User: My target is a DsrE family protein from Candidatus Sysuiplasma superficiale: MMCLADVEGKKLLIVMTTGPEDPEKTYAPFYTAALSAAMEVDTSMYFLMHAPKLLKNGSAEQVKLKKGGTLKQFINMALEGGVKFYACEESLRSLCEIDPADVIEGVKIVGSSTLADLALEADSVLSF

My starting binder is a nanobody: EVQLVESGGGLVQAGGSLRLSCVASGISFYRQAQAWYRQPPGNERDWVATILGKVITYADSVKGRFTVSRDNAKNTLYLQMNSLEPEDTATYYCWDFGNDIWGQGTLVTVSS

The predicted pose of the binder on its target:
């Protein structure tokens, strides 16, 4: 591979709004985040609306993929790669009806103002 | 032409070891994820391990027994399988996420 531009030290924000209803659409953002982190980009994922449902303990293991395995493998790859996960508290409580204690480890539960802060600090924002 | 070719499968007794290889041609493994999957006889294909950069993740069933490595100079992905159990019997496949391509598979049979 040849890279003419060095992206090391840039900040990427990935905003997730879609829940587990379309499993083949859900793993690509986690792979994108993991790839970004592997290039030493400071990478964050922010989950709102239905997306926090993906982060409930046990949920990703139930999302089976056509090629084999589950969504859990991609979530783990992103977390192991150093991707920072943020879940919107309001979405988690009201829309998803998930107890914060039932969210997987490694997720920071935050208020809605954190999304704005992350987006304003990012060099690029992708939405899924 | 873009190809992945697995090799190194065979018959081994429980407790034994095997090393699988996956040689890529026409693509580079750099900055892409590669994975090992396996398909036991009569069962669905299942995930074994993934490598992306320096991060390697494993399925719970193989942690501590299997090790993934990559030799970028040889464009080759490896799976070192130790402490093999009969439940590890499967056809093992190499997969490249960036190009969404699979190898032909290599059969591993672990006898008790």
């Amino acid at each position: 591979m040849m890279c003419l531009a060095d992206v090391e030290g840039k900040k990427l924000l990935i905003v997730m709004t879609t829940g587990p209803e379309d499993p083949e659409k859900t793993y690509a953002p986690f792979y994108t985040a993991a790839l970004s982190a592997a290039m030493e980009v400071d990478t964050s994922m922010y989950f709102l609306m239905h997306a926090p449902k993906l982060l409930k303990n046990g949920s990703a293991e139930q999302v089976k993929l056509k090629k084999g395995g589950t969504l859990k493998q991609f979530i783990n790859m992103a977390l192991e790669g150093g991707v920072k996960f943020y879940a919107c508290e309001e979405s988690l409580r009201s829309l998803c009806e998930i107890d914060p204690a039932d969210v997987i480890e490694g997720v920071k539960i935050v208020g809605s103002s954190t999304l704005a802060d992350l987006a304003l600090e990012a060099d690029s924002v992708l939405s899924f | 032409e873009v190809q992945l070719v697995e090799s190194g499968g065979g018959l081994v007794q429980a407790g034994g070891s095997l090393r699988l290889s996956c040689v890529a041609s026409g693509i580079s493994f750099y900055r892409q994820a590669q994975a090992w999957y396996r398909q036991p006889p009569g069962n669905e294909r299942d995930w074994v391990a993934t490598i992306l950069g320096k991060v390697i993740t494993y399925a719970d069933s193989v942690k501590g027994r299997f090790t993934v490595s990559r030799d970028n100079a040889k464009n080759t992905l490896y799976l070192q399988m130790n402490s093999l159990e009969p439940e590890d019997t499967a056809t093992y496949y190499c997969w490249d996420f960036g190009n969404d391509i699979w190898g032909q598979g290599t059969l591993v049979t672990v006898s008790s």

Where does it sit?

Expert: Against target helices bearing Y31, L35, Q73 and M77, and a loop around K67. Numbering is sequential along each chain, with no antibody scheme. All structures and binding effects here, however plausible, are predicted, not measured.

User: If we mutate the binder from R to I at position 31, T to V at 57 and D to N at 100, should it improve?

Expert: Yes, improvement is expected. Position 31 trades target M1 and M39 for L4, valine settles against target N76 and M77, and position 100 still lacks a steady partner. Nonpolar side chains may suit these patches, though no mutation is isolated. All three carry forward.

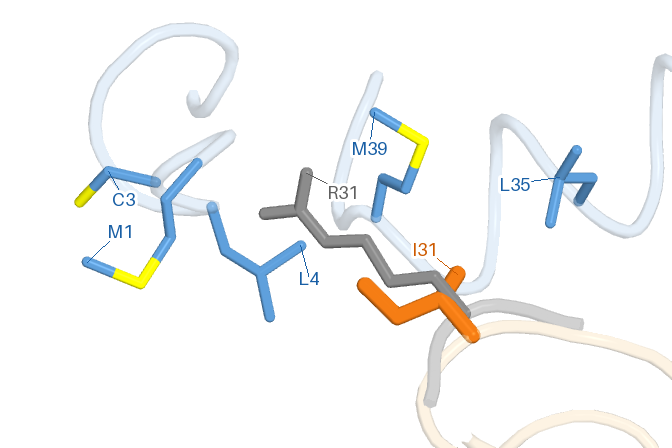
R to I at position 31 near target L4 and M39, with the old side chain gray, the new orange and target residues blue. Dashes in these pictures mark polar contacts in a single prediction; the text goes by what most predictions agree on, which may be fewer bonds.

User: Tighter or looser after Q to L at position 32, L to H at 52 and F to W at 97?

Expert: Far looser, by prediction, with no reliable placement. Binder L52 lies against target A34, L35 and M77, a greasy patch that may disfavor polar histidine, though the other mutations could contribute.

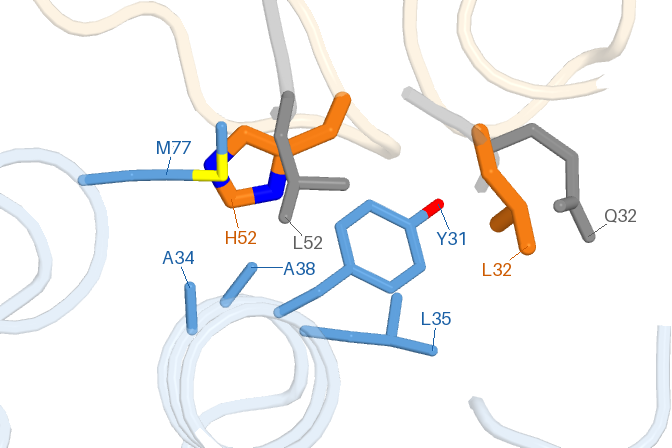
L to H at position 52 and Q to L at 32, near target Y31 and L35.

User: Will T to D at position 50, I to Y at 56 and F to I at 97 strengthen engagement?

Expert: No, it is modelled as much weaker. Aspartate keeps the hydrogen bond to target Q73, and isoleucine still meets target Y31 and F74. But the binder shifts, and its Y37 leaves the target loop. The responsible mutation is unclear.

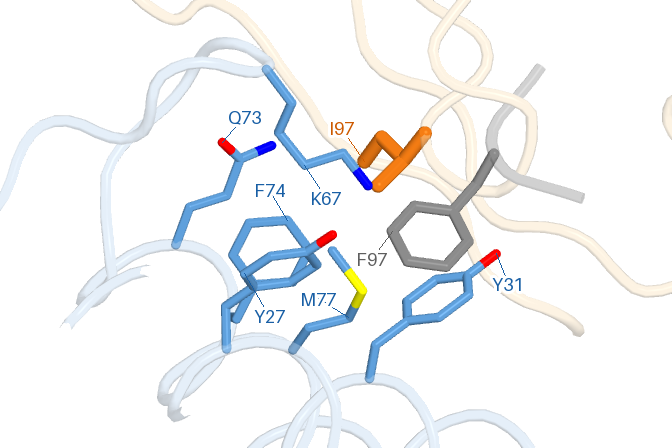
F to I at position 97, near target Y31 and F74.

User: What is the impact of L to I at position 52, V to M at 55 and N to W at 100?

Expert: Predicted binding strength falls sharply. Methionine adds target G81 and tryptophan reaches target Y27, but position 52 swaps target A34 for A38, and binder T50 loses its hydrogen bond. Added contacts need not mean better fit.

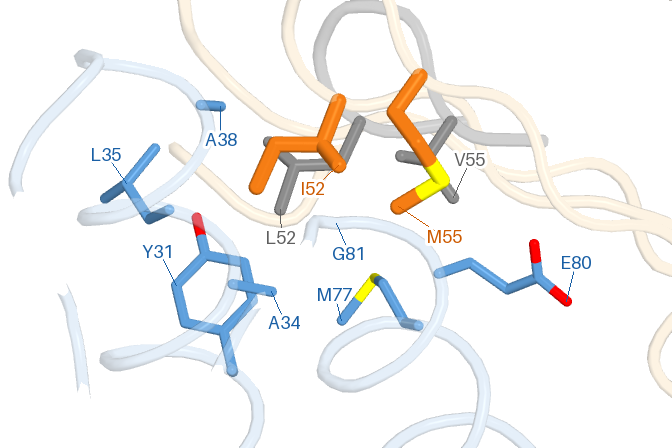
L to I at position 52 and V to M at 55, near target A34 and M77.

User: Should we expect improvement from I to L at position 31, L to A at 52 and I to V at 56?

Expert: No, expect a large decline. Alanine retains target M77 but loses A34 and L35, probably leaving that patch underfilled. Position 31 also moves from target L4 to M39.

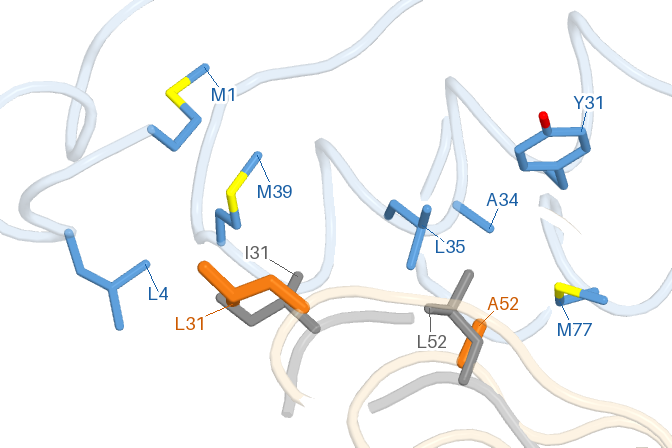
L to A at position 52 and I to L at 31, near target L35 and M39.

User: Tighter or looser with Y to P at position 30, A to G at 33 and I to K at 56?

Expert: Neither, really, in the prediction. Positions 30 and 56 only graze the target beforehand, which may explain their tolerance. Glycine gives up most packing against target Y31. This mutant is not kept.

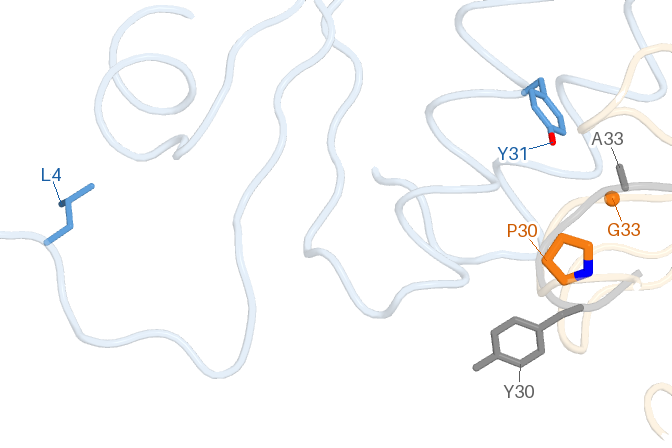
A to G at position 33 and Y to P at 30, near target L4 and Y31.

User: Will I to T at position 31, L to W at 52 and V to T at 57 give a stronger hold?

Expert: No, a far weaker one is predicted, without a dependable pose. The threonines add polarity where the binder meets target L4 and M77, and tryptophan may crowd leucine's place.

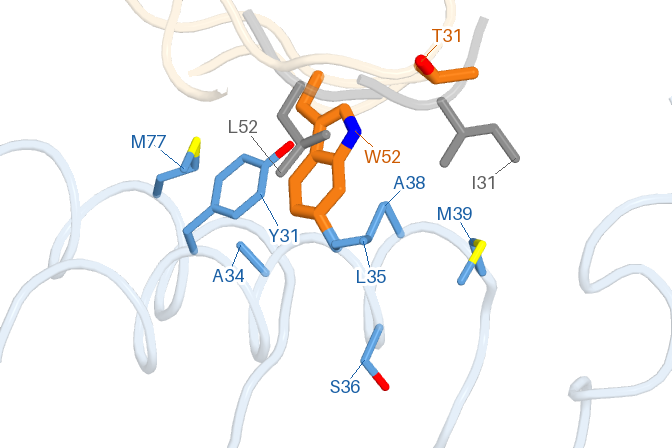
L to W at position 52 and I to T at 31, near target L35 and M77.

User: How does V to F at position 57 alone affect binding?

Expert: Computed binding strength decreases. The ring keeps target M77 but loses N76. The binder shifts, its W47 and T50 lose hydrogen bonds to target Q73, and its L52 leaves M77. Phenylalanine seems too bulky here.

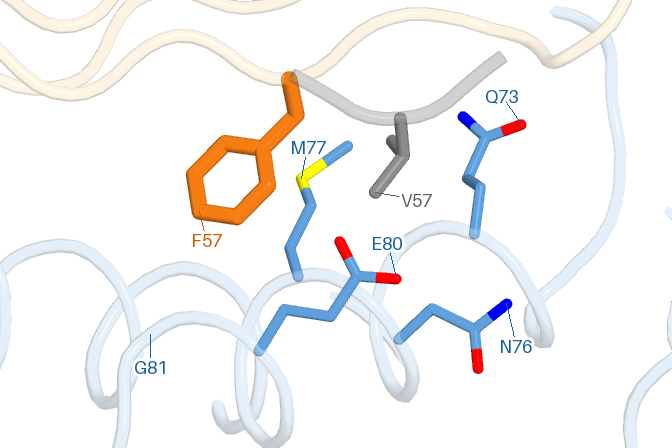
V to F at position 57, near target N76 and M77.

User: Would Q to R at position 32, L to F at 52 and F to Y at 97 improve the binder?

Expert: No, expect a decline. Tyrosine gains a hydrogen bond to target Q73, but binder W47 and T50 lose theirs. Position 52 gives up target L35 and reaches G81, suggesting a ring fits differently from leucine.

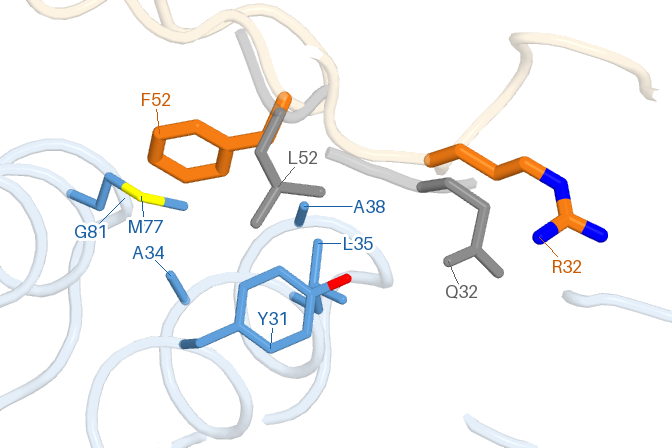
L to F at position 52 and Q to R at 32, near target Y31 and L35.

User: Tighter or looser after V to I at position 55?

Expert: Tighter, as modelled. Isoleucine keeps target M77 and E80 and adds G81. Its extra carbon plausibly fills space beside that glycine, outweighing a lost hydrogen bond from binder T50. This becomes the best design so far.

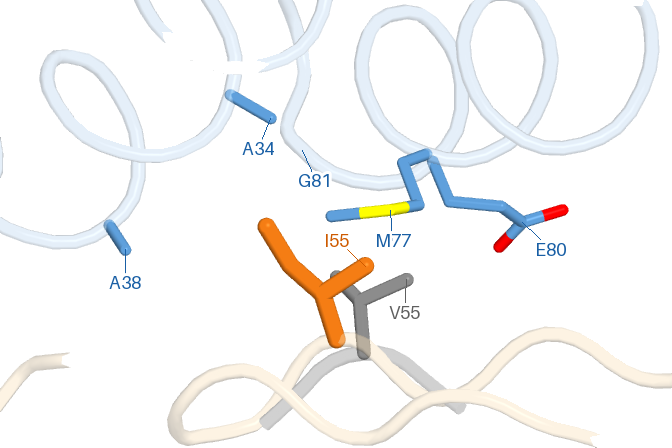
V to I at position 55, near target M77, E80 and G81.

User: Will Q to R at position 32, K to R at 54 and F to Y at 97 let it engage more strongly?

Expert: No, less strongly, by prediction. Binder positions 32 and 33 lose hydrogen bonds to target Y31, and position 97 exchanges target F74 for Y27. A disturbed fit around Y31 may be the cost.

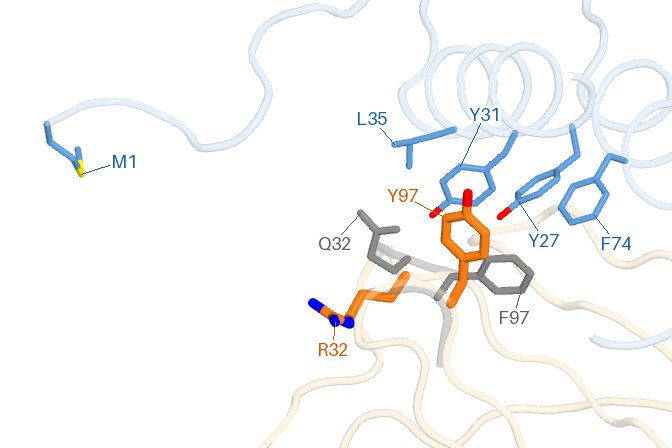
F to Y at position 97 and Q to R at 32, near target Y27, Y31 and F74.

User: What follows from I to L at position 31, I to D at 55 and V to I at 57?

Expert: Expected binding strength drops steeply, and the placement becomes uncertain. Aspartate puts negative charge beside target E80 and nonpolar M77, a likely penalty, though it is not tested alone.

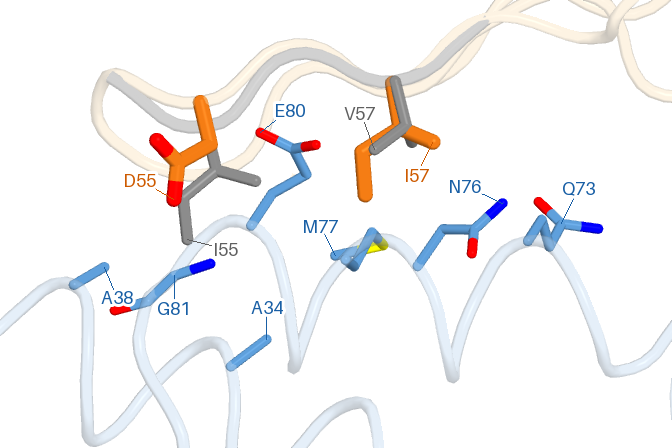
V to I at position 57 and I to D at 55, overlaid on the earlier pose near target M77 and E80.

User: Should K to R at position 54 help by itself?

Expert: No, expect no meaningful change. Neither side chain holds a lasting target contact, and lysine stays.

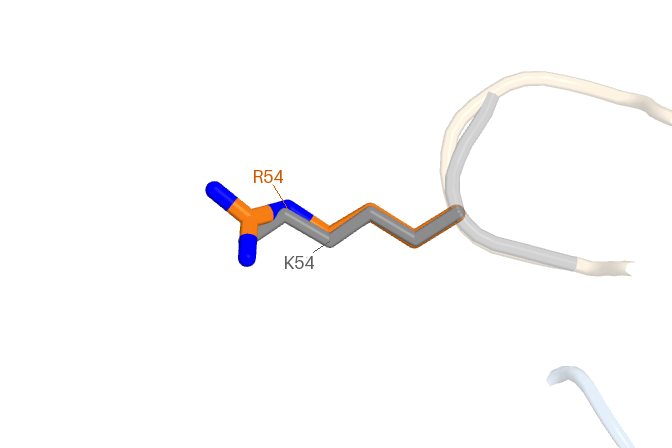
K to R at position 54, with no target residue close enough to draw.

User: Tighter or looser after A to N at position 33, T to S at 50 and I to F at 55?

Expert: Much looser in the prediction, with no trustworthy pose. Larger residues may crowd target Y31 and G81, while serine lacks the methyl group threonine can rest against target M77.

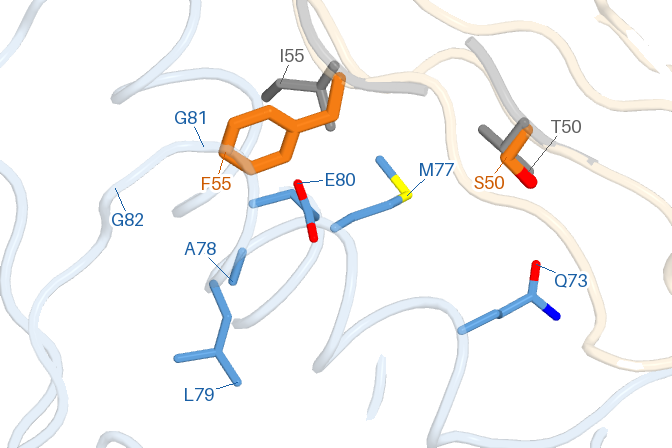
I to F at position 55 and T to S at 50, overlaid on the earlier pose near target M77 and G81.

User: Will Y to N at position 30, K to R at 54 and Y to E at 58 strengthen engagement?

Expert: Yes, stronger binding is predicted. None of the new residues touches the target steadily. Binder I31 gains packing against target L35, but the contacts do not clearly explain the improvement. All three carry forward.

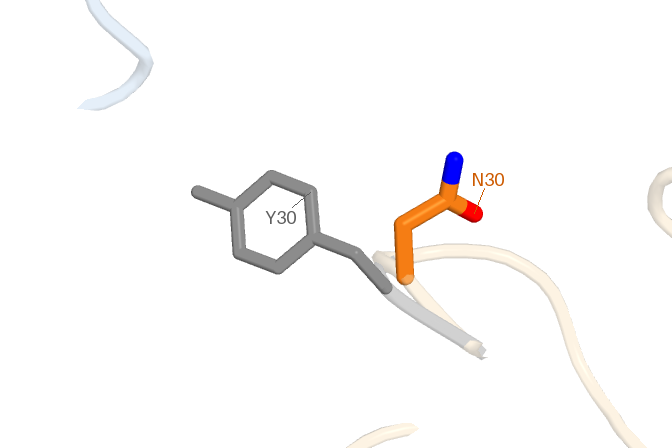
Y to N at position 30, with no target residue close enough to draw.

User: What is the effect of L to Y at position 52, I to Y at 55 and F to A at 97?

Expert: Modelled binding strength falls greatly, and no convincing pose emerges. The tyrosines may overfill the surface around target A34 and M77, while alanine removes the ring lying against target Y31 and F74.

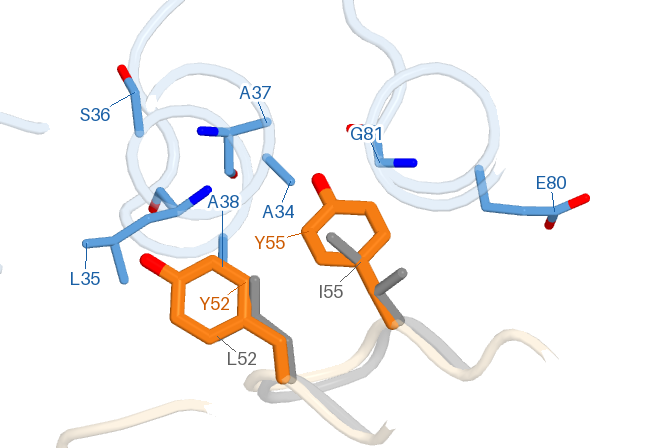
L to Y at position 52 and I to Y at 55, overlaid on the earlier pose near target A34 and E80.

User: If we introduce I to F at position 31, should the binder improve?

Expert: No, expect about the same. The ring keeps target L4 and L35 and adds A38 and M39, so there seems to be room but no reward for filling it. Isoleucine stays.

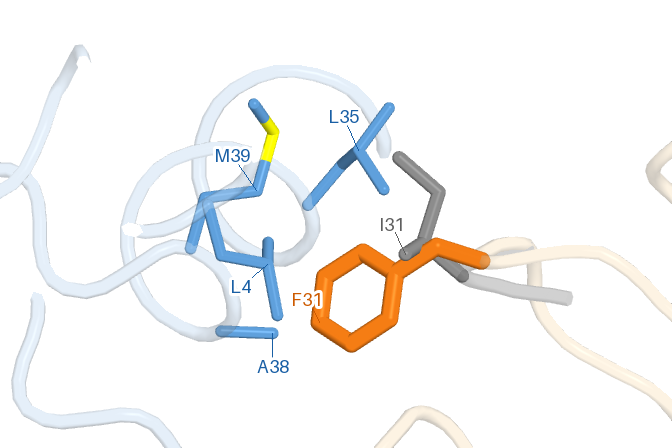
I to F at position 31, near target L4, L35, A38 and M39.

User: Tighter or looser after I to L at position 31, V to G at 57 and F to L at 97?

Expert: Far looser, as computed, with no settled placement. Glycine removes the side chain meeting target N76, M77 and E80, and position 97 loses its aromatic face. Either could contribute.

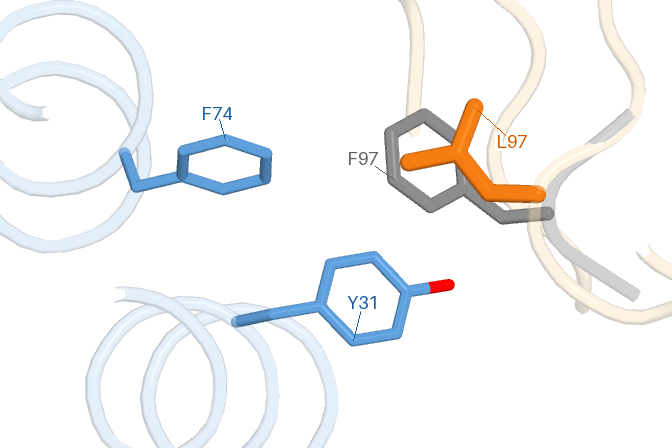
F to L at position 97, overlaid on the earlier pose near target Y31 and F74.

User: Which design is best overall?

Expert: The one carrying N30, I31, R54, I55, V57, E58 and N100, predicted to bind far better than the start: EVQLVESGGGLVQAGGSLRLSCVASGISFNIQAQAWYRQPPGNERDWVATILGRIIVEADSVKGRFTVSRDNAKNTLYLQMNSLEPEDTATYYCWDFGNNIWGQGTLVTVSS

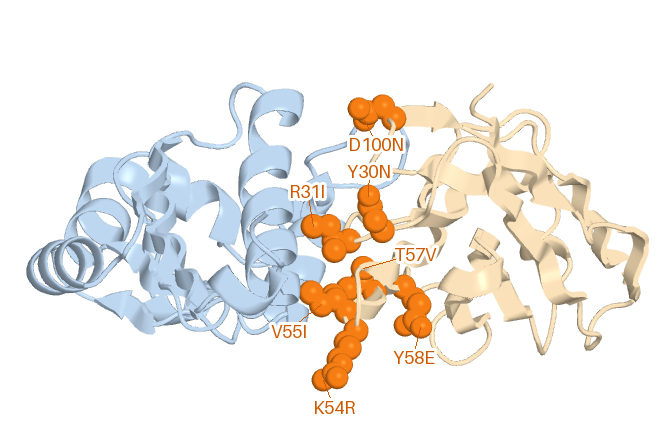
The final complex, with the target pale blue, the binder pale orange and mutated side chains as orange spheres.

User: What does this target want from a binder?

Expert: The predictions favor moderately sized aliphatic side chains around target M77: binder L52, which also covers target A34, L35 and A38, I55 reaching target G81, and V57 beside target N76. Position 31 accepts either isoleucine or phenylalanine.

They also favor keeping binder F97 against target Y31 and F74, with binder Q32 and A33 hydrogen bonding to Y31. Binder W47 bonds to target Q73, while binder Y37, R45, W95 and W102 surround target K67.

Avoid phenylalanine at position 57, and probably negative charge or rings at 55. Every mutant replacing L52 or F97 fares worse, though always alongside other mutations, so their individual importance remains an inference.